# Single and paired replacements in a minibinder against alkyl hydroperoxide reductase

The target was an alkyl hydroperoxide reductase protein from Nitrososphaerota, possibly a single domain of it.

Target sequence: MSAVIGEKVPNFGVSEWVQGAPTNFDQEKDHIVLVEVFQVNCPGCFMHALPEAIEIYNKYKDEGVRVIGIATAFEDFDKNTLDNLKMLAETGEVVGETKSAFQMSGQLQEGNKLPYKIPFPLAIKEF

Starting binder sequence: GYKGFIFIFFSDNEELLKEVIETLQKLIKGSKVKPKIYKDEKKKRYVVVFGDEEELVDFFLENR

Backbone model:
């Protein structure tokens, strides 16, 4: 574990890592870093962007490509929260419009869970 | 409703970055998202942005 407790992780503008070891541009300087910026309450993020980021992660993880996800909030502030990001990371549970979209497509798993796991680090944007 | 999504790449390896961008382009082929490529001379790296520009401006400015 390489967490820097009580310090902001430089170069990504995040306040807390909920999944994976904290990192920064200096630790990743010799790698391509894909940053997926998303909102927890965002169907397109979960049905398209994150699956696409996962495909890049799986294809290139042994070729020096690193992937991280950063949860932000620019709307739906009651749903785009740290607590909901922690719930996603810890249990796979999704909320709001994200939940509804997977439910309508028949892909929502028991317990309101996302039908896939996110294999890379996740953090929340500092505001 | 559906929200925007954002991919941001940071790289100093131009050749591998091109391959990764091409792979991502194939994955998002029907999308309105188009890549914008920047050379960040201060950090000596390429930055490639796929996403809604308004959402990216705040993030990009904090990382410059």
């Amino acid at each position: 574990m390489s967490a820097v407790i009580g310090e902001k992780v430089p170069n990504f503008g995040v306040s807390e890592w909920v999944q994976g070891a904290p990192t920064n541009f200096d630790q990743e300087k010799d790698h391509i870093v894909l940053v997926e910026v998303f909102q927890v309450n965002c169907p397109g993020c979960f049905m398209h962007a994150l699956p696409e980021a996962i495909e890049i992660y799986n294809k290139y993880k042994d070729e020096g490509v690193r992937v991280i996800g950063i949860a932000t909030a620019f709307e739906d502030f009651d749903k785009n929260t740290l607590d909901n990001l922690k719930m996603l990371a810890e249990t796979g549970e999704v909320v709001g419009e994200t939940k509804s979209a997977f439910q309508m497509s028949g892909q929502l798993q028991e317990g309101n869970k996302l039908p896939y796991k996110i294999p890379f680090p996740l953090a929340i944007k500092e505001f | 409703g559906y929200k925007g999504f954002i991919f941001i790449f940071f790289s100093d390896n131009e050749e591998l970055l091109k391959e990764v961008i091409e792979t991502l382009q194939k994955l998002i082929k029907g999308s309105k998202v188009k890549p914008k490529i920047y050379k960040d001379e201060k950090k000596k790296r390429y930055v490639v942005v796929f996403g809604d520009e308004e959402e990216l401006v705040d993030f990009f400015l904090e990382n410059r």

All structures and changes in binding described here were predicted by computation, and none was measured.

## Trial 1: F9→Q and E19→W

Replacing F9→Q in the binder's first strand and E19→W in its first helix made it far less likely to bind, by the model. In the starting design, F9 had rested against target L34, while E19 had lain against target Y60 and hydrogen-bonded to it. The variant could not be placed reliably on the target, so its contacts were unknown. A polar amide may have been a poor partner for leucine, or the bulky indole may have been hard to accommodate, but the two effects could not be separated. The starting sequence remained the working design.

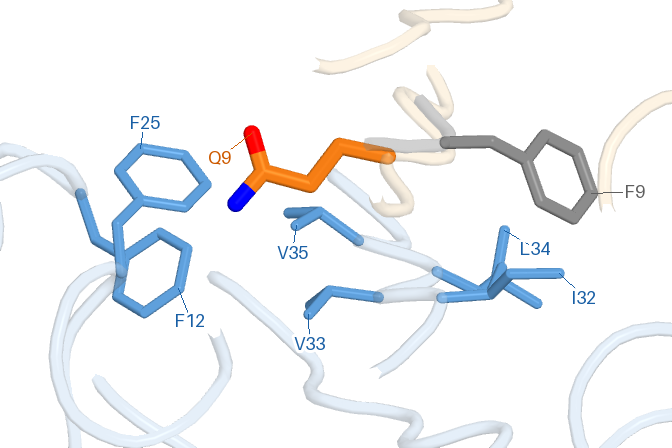
Binder F9→Q, with the variant laid onto the earlier design's pose near target F25, I32, V33, L34 and V35; the old side chain is gray, the new one orange and the target's residues blue. The close-ups each come from a single predicted structure, whose polar contacts are dashed; the text follows the consensus of the predictions, so the two can differ.

## Trial 2: F7→H and Y38→F

With F7→H in the first strand and Y38→F in the second, the modelled interaction got stronger. Binder F7 had made a nonpolar contact with target L34. H7 instead hydrogen-bonded to target E36 and E52 and lay against E36 and A49. Unlike a phenyl ring, an imidazole can donate hydrogen bonds to carboxylates, which plausibly suited this acidic spot. Binder position 38 had no persistent contact with the target as either residue.

The pose also shifted. Binder F5 gained contacts with target F38 and G44, and binder L56 with target F74, while binder L16, L24 and F59 lost theirs with target Y60, I56 and I70, respectively. The histidine offered the more direct explanation, although neither replacement was tested alone. Both entered the working design.

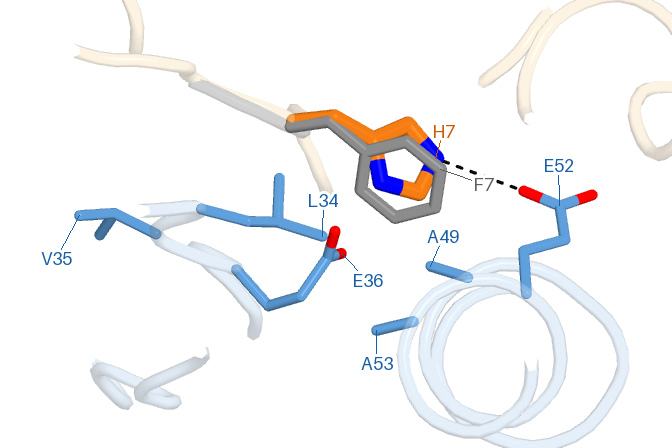
Binder F7→H, shown with target L34, E36, A49 and E52.

## Trial 3: E19→L

The replacement E19→L, in the first helix, was expected to reduce affinity. Binder E19 had both lain against and hydrogen-bonded to target Y60, though it also sat near the like charge of target E63. Leucine removed that charge but only grazed the tyrosine. The lost contact with Y60 probably outweighed any relief from repulsion, and E19 was kept.

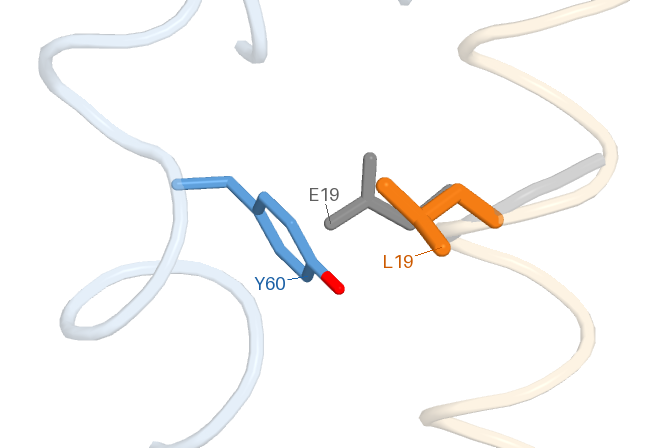
Binder E19→L beside target Y60.

## Trial 4: F9→V and V20→L

A variant carrying F9→V in the first strand and V20→L in the first helix underperformed the working design in silico. Binder F9 had been seated against target L34, whereas the shorter valine only brushed I32, V33 and L34. Binder L20 met the same target residues as V20 had, I56 and Y60. Elsewhere, binder F5, L17 and T23 lost contact with target F38, I32 and K59, respectively. Valine may have left a gap, or the larger leucine may have nudged the helix; the pairing left this open. Neither replacement was retained.

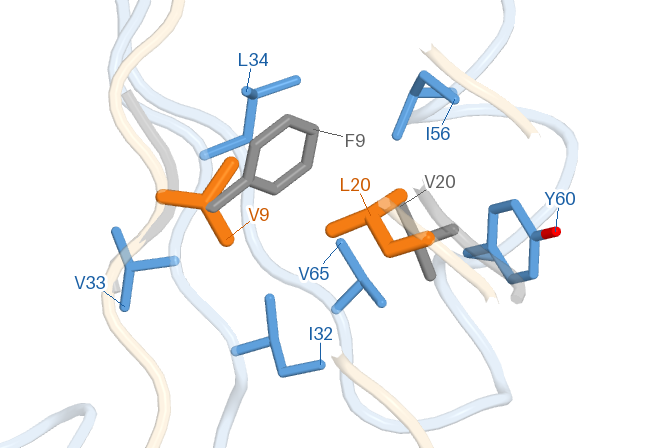
Binder V20→L and F9→V among target I32, V33, L34, I56, Y60 and V65.

## Trial 5: E19→G

The modelled interaction got weaker with E19→G. Lacking a side chain, glycine gave up the hydrogen bond to target Y60 and hardly reached the ring. Glycine also tends to destabilize helices, which may have added to the cost. Together with the leucine result, this suggested that binder position 19 needed to engage Y60 closely. The working design was unchanged.

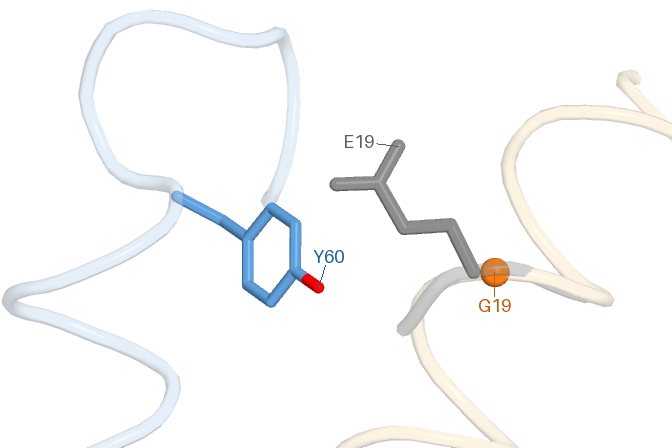
Binder E19→G next to target Y60.

## Trial 6: F10→A

On its own, F10→A in the first strand was expected to reduce affinity sharply. The ring of binder F10 had been nestled against target F25 and V35, and its backbone had hydrogen-bonded to that of target V33. No dependable binding arrangement emerged for the alanine variant. Because alanine can form the same backbone bonds, the likely cause was removal of the large hydrophobic side chain, which may have anchored the pairing of the two strands. F10 stayed in place.

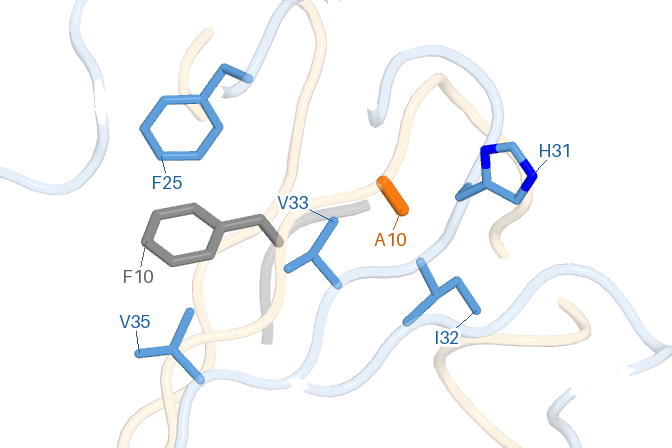
Binder F10→A, with the variant laid onto the earlier design's pose near target F25, V33 and V35.

## Trial 7: I8→W and T23→F

Combining I8→W in the first strand with T23→F in the first helix gave a variant that underperformed by a wide margin in silico. Binder I8 had shared a backbone hydrogen bond with target V35. Binder T23 had fitted against target I56, K59 and Y60 and hydrogen-bonded to the tyrosine. The model found no trustworthy pose for the variant. Both replacements put large rings at closely apposed surfaces, and one also removed a hydroxyl, so crowding was a reasonable guess, though neither could be singled out. Both were discarded.

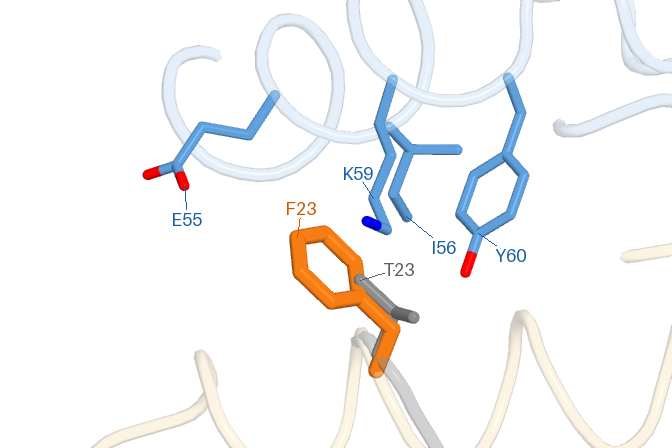
Binder T23→F, shown with target E55, I56, K59 and Y60.

## Trial 8: I28→T

By the model, I28→T, in the loop after the first helix, left the binder less likely to bind. Isoleucine had only skimmed target E52, and threonine made fuller contact with it. Binder F10 and L16 also gained contacts with target V33 and Y60, respectively, and binder E19 moved away from target E63. Against these apparent gains, binder L56 lost touch with target V37. The contacts did not clearly explain the outcome, and the isoleucine may have mattered to the binder's own fold. It was retained.

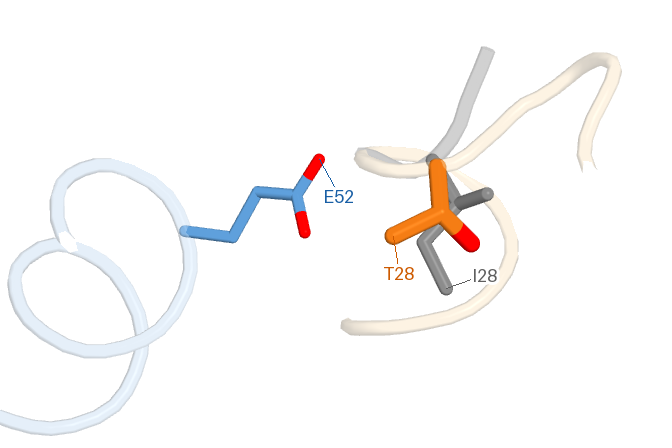
Binder I28→T beside target E52.

## Trial 9: F5→W

F5→W, in the loop before the first strand, weakened the modelled interaction. Binder F5 had lain against target F38, G44, C45 and A49. Tryptophan kept C45 and A49 but lost F38 and G44, while binder L24 regained contact with target I56. The larger indole may have been too bulky to settle into the space that held the phenyl ring. The replacement was not carried forward.

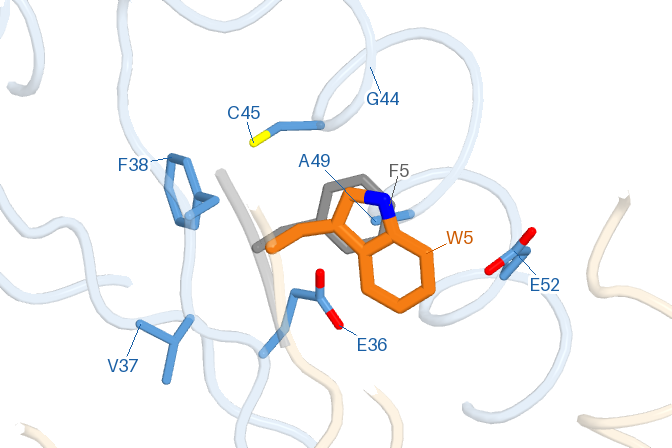
Binder F5→W, shown with target F38, G44, C45 and A49.

## Trial 10: F59→N

Predicted affinity was essentially unchanged by F59→N in the second helix. Binder F59 had rested against target K125 and F127, at the end of the target chain, whereas asparagine made only glancing contact with K125. Since a small polar residue served about as well, the aromatic contacts seemed to contribute little. The working design kept F59.

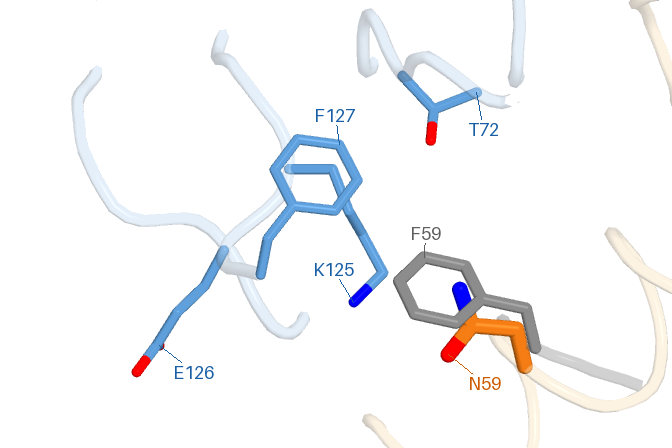
Binder F59→N near target T72, K125, E126 and F127.

## Trial 11: L56→M

The second-helix replacement L56→M was expected to enhance affinity. Binder L56 had touched target V37 and F74, and methionine touched the same residues, so the contacts alone did not account for the gain. Methionine is longer, unbranched and more flexible, and may have conformed better to this hydrophobic surface; its sulfur can also interact favorably with aromatic rings. M56 became part of the working design.

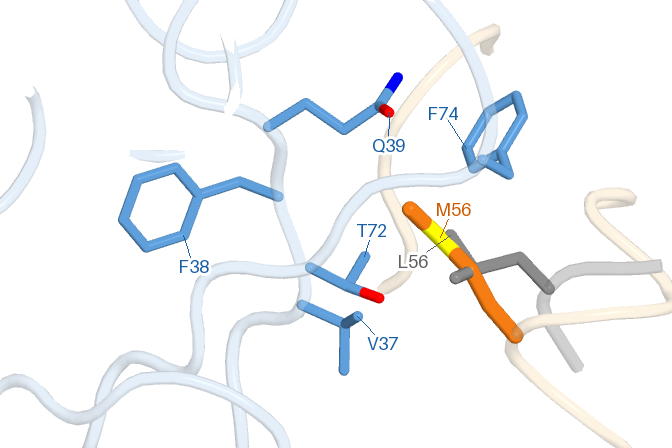
Binder L56→M, shown with target V37, T72 and F74.

## Trial 12: M56→I

At the same position, M56→I underperformed in silico. Isoleucine held on to target F74 but no longer reached V37, and a new contact between binder F60 and target K125 did not make up the difference. Both leucine and methionine had spanned V37 and F74, suggesting that a side chain branched close to the backbone had the wrong shape for this site. Methionine was kept.

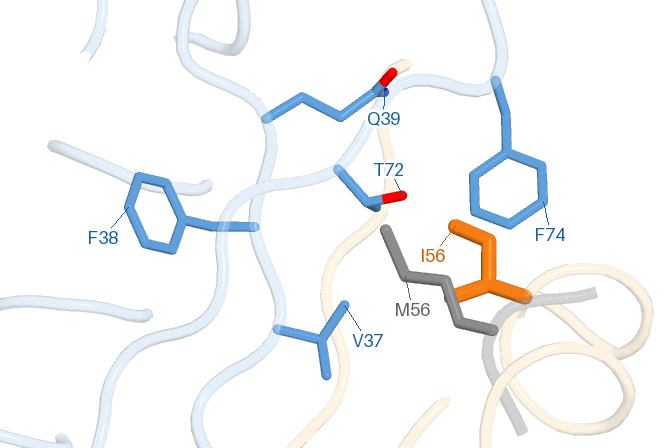
Binder M56→I, shown with target V37, T72 and F74.

## Trial 13: Y2→F

After Y2→F, in the N-terminal loop, the design was less likely to bind, by the model. Binder Y2 had hydrogen-bonded to target E52. Phenylalanine, which lacks the hydroxyl, lost that bond and lay only loosely near target Q39 and E75. The hydroxyl had probably tethered this end of the binder to the glutamate that binder H7 also engaged. Y2 remained in the working design.

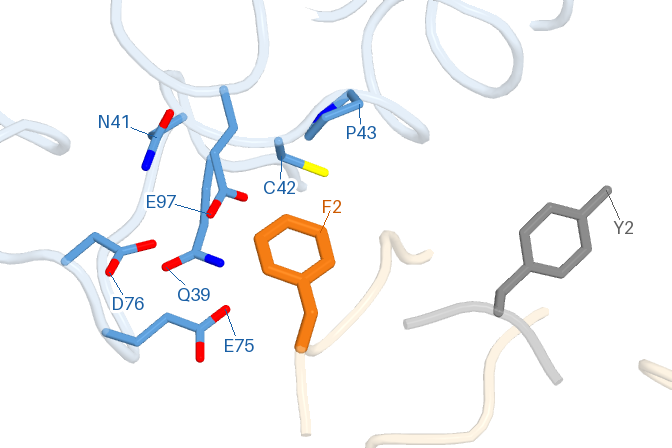
Binder Y2→F, with the old binder laid onto the new pose near target Q39 and E75.

## Trial 14: F5→W

Tried in the design that now carried M56, F5→W was again expected to reduce affinity. As before, tryptophan touched target C45 and A49 but gave up the contacts that phenylalanine had made with F38 and G44. The repeat supported the inference that the indole was too large for this site, and the replacement was dropped.

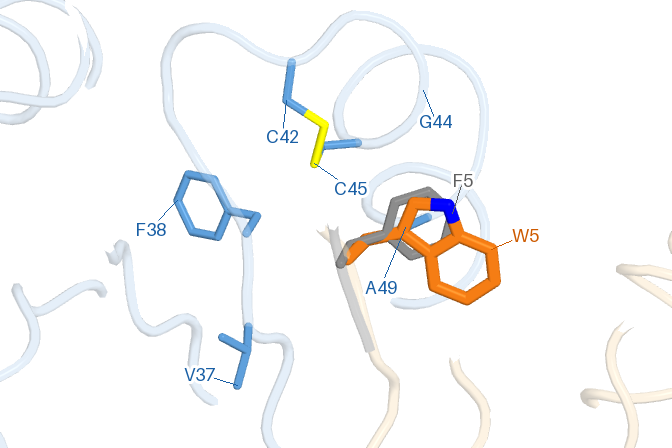
Binder F5→W among target V37, F38, C42, G44, C45 and A49.

## Trial 15: F5→V and E19→F

With F5→V and E19→F together, the variant performed about as well as the working design in silico. Binder V5 kept target C45 and A49 but lost F38 and G44. Binder F19 gave up the hydrogen bond to target Y60 and the like-charge pairing with E63, and instead lay against I32 and Y60.

The pose shifted as well. Binder S11 and D12 hydrogen-bonded to the backbone of target H31 and D30, respectively, and D12 met target K29. Binder S11 and L17 lost contact with target I32, and binder V20 with target I56. Gains and losses may have cancelled. The result suggested that an aromatic contact with Y60 could stand in for the glutamate's hydrogen bond, and that tryptophan's cost at binder position 5 might have involved more than the lost contacts. Neither replacement was adopted.

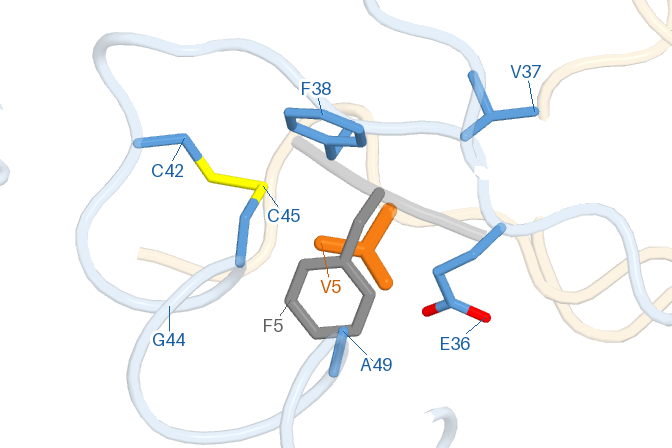
Binder F5→V, shown with target F38, G44, C45 and A49.

## Trial 16: K43→R

The modelled interaction got stronger with K43→R, in a binder loop. Neither lysine nor arginine stayed in contact with the target, and both are positively charged, so the interface contacts offered no explanation. R43 was added to the working design.

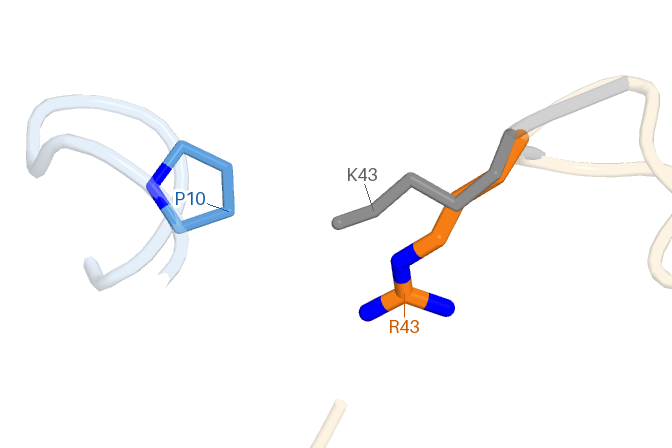
Binder K43→R, shown with target P10.

## Final design and target preferences

The best design overall came from trial 16 and carried F7→H, Y38→F, K43→R and L56→M. It far outperformed the starting design in silico, and its interface was predicted with confidence.

Final binder sequence: GYKGFIHIFFSDNEELLKEVIETLQKLIKGSKVKPKIFKDEKRKRYVVVFGDEEEMVDFFLENR

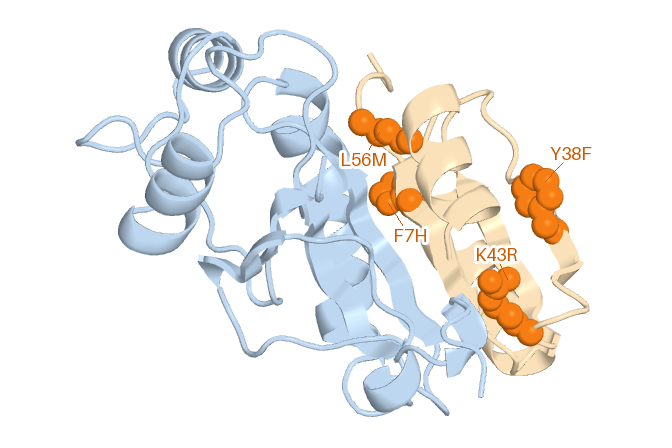
The whole final complex, with the target pale blue, the binder pale orange and the side chains that differ from the start as orange spheres.

The predictions favored a binder strand paired with the target's own, with binder I6, I8 and F10 hydrogen-bonding to the backbone of target V37, V35 and V33, respectively. A large hydrophobic side chain at binder position 10, against target F25 and V35, had the clearest support. Phenylalanine at binder position 9, over target L34, also appeared useful, though it was only replaced in paired trials. Near target E36 and E52, the model favored hydrogen-bond donors: tyrosine at binder position 2 and, probably, histidine at position 7.

On the binder's first helix, the favored design set V20, T23, L24 and L27 against the target surface around I56, with position 19 engaging target Y60 through glutamate or perhaps phenylalanine. On the second helix, flexible methionine was preferred at position 56 to span target V37 and F74, while position 59 tolerated a small polar residue. Binder F60, against target V35, V37 and I70, and binder R64, in a salt bridge with target E126, extended the interface but were never varied.

In the binder, the predictions disfavored alanine at position 10, phenylalanine at 2, tryptophan at 5, leucine or glycine at 19, threonine at 28, isoleucine at 56, and large rings introduced together at 8 and 23.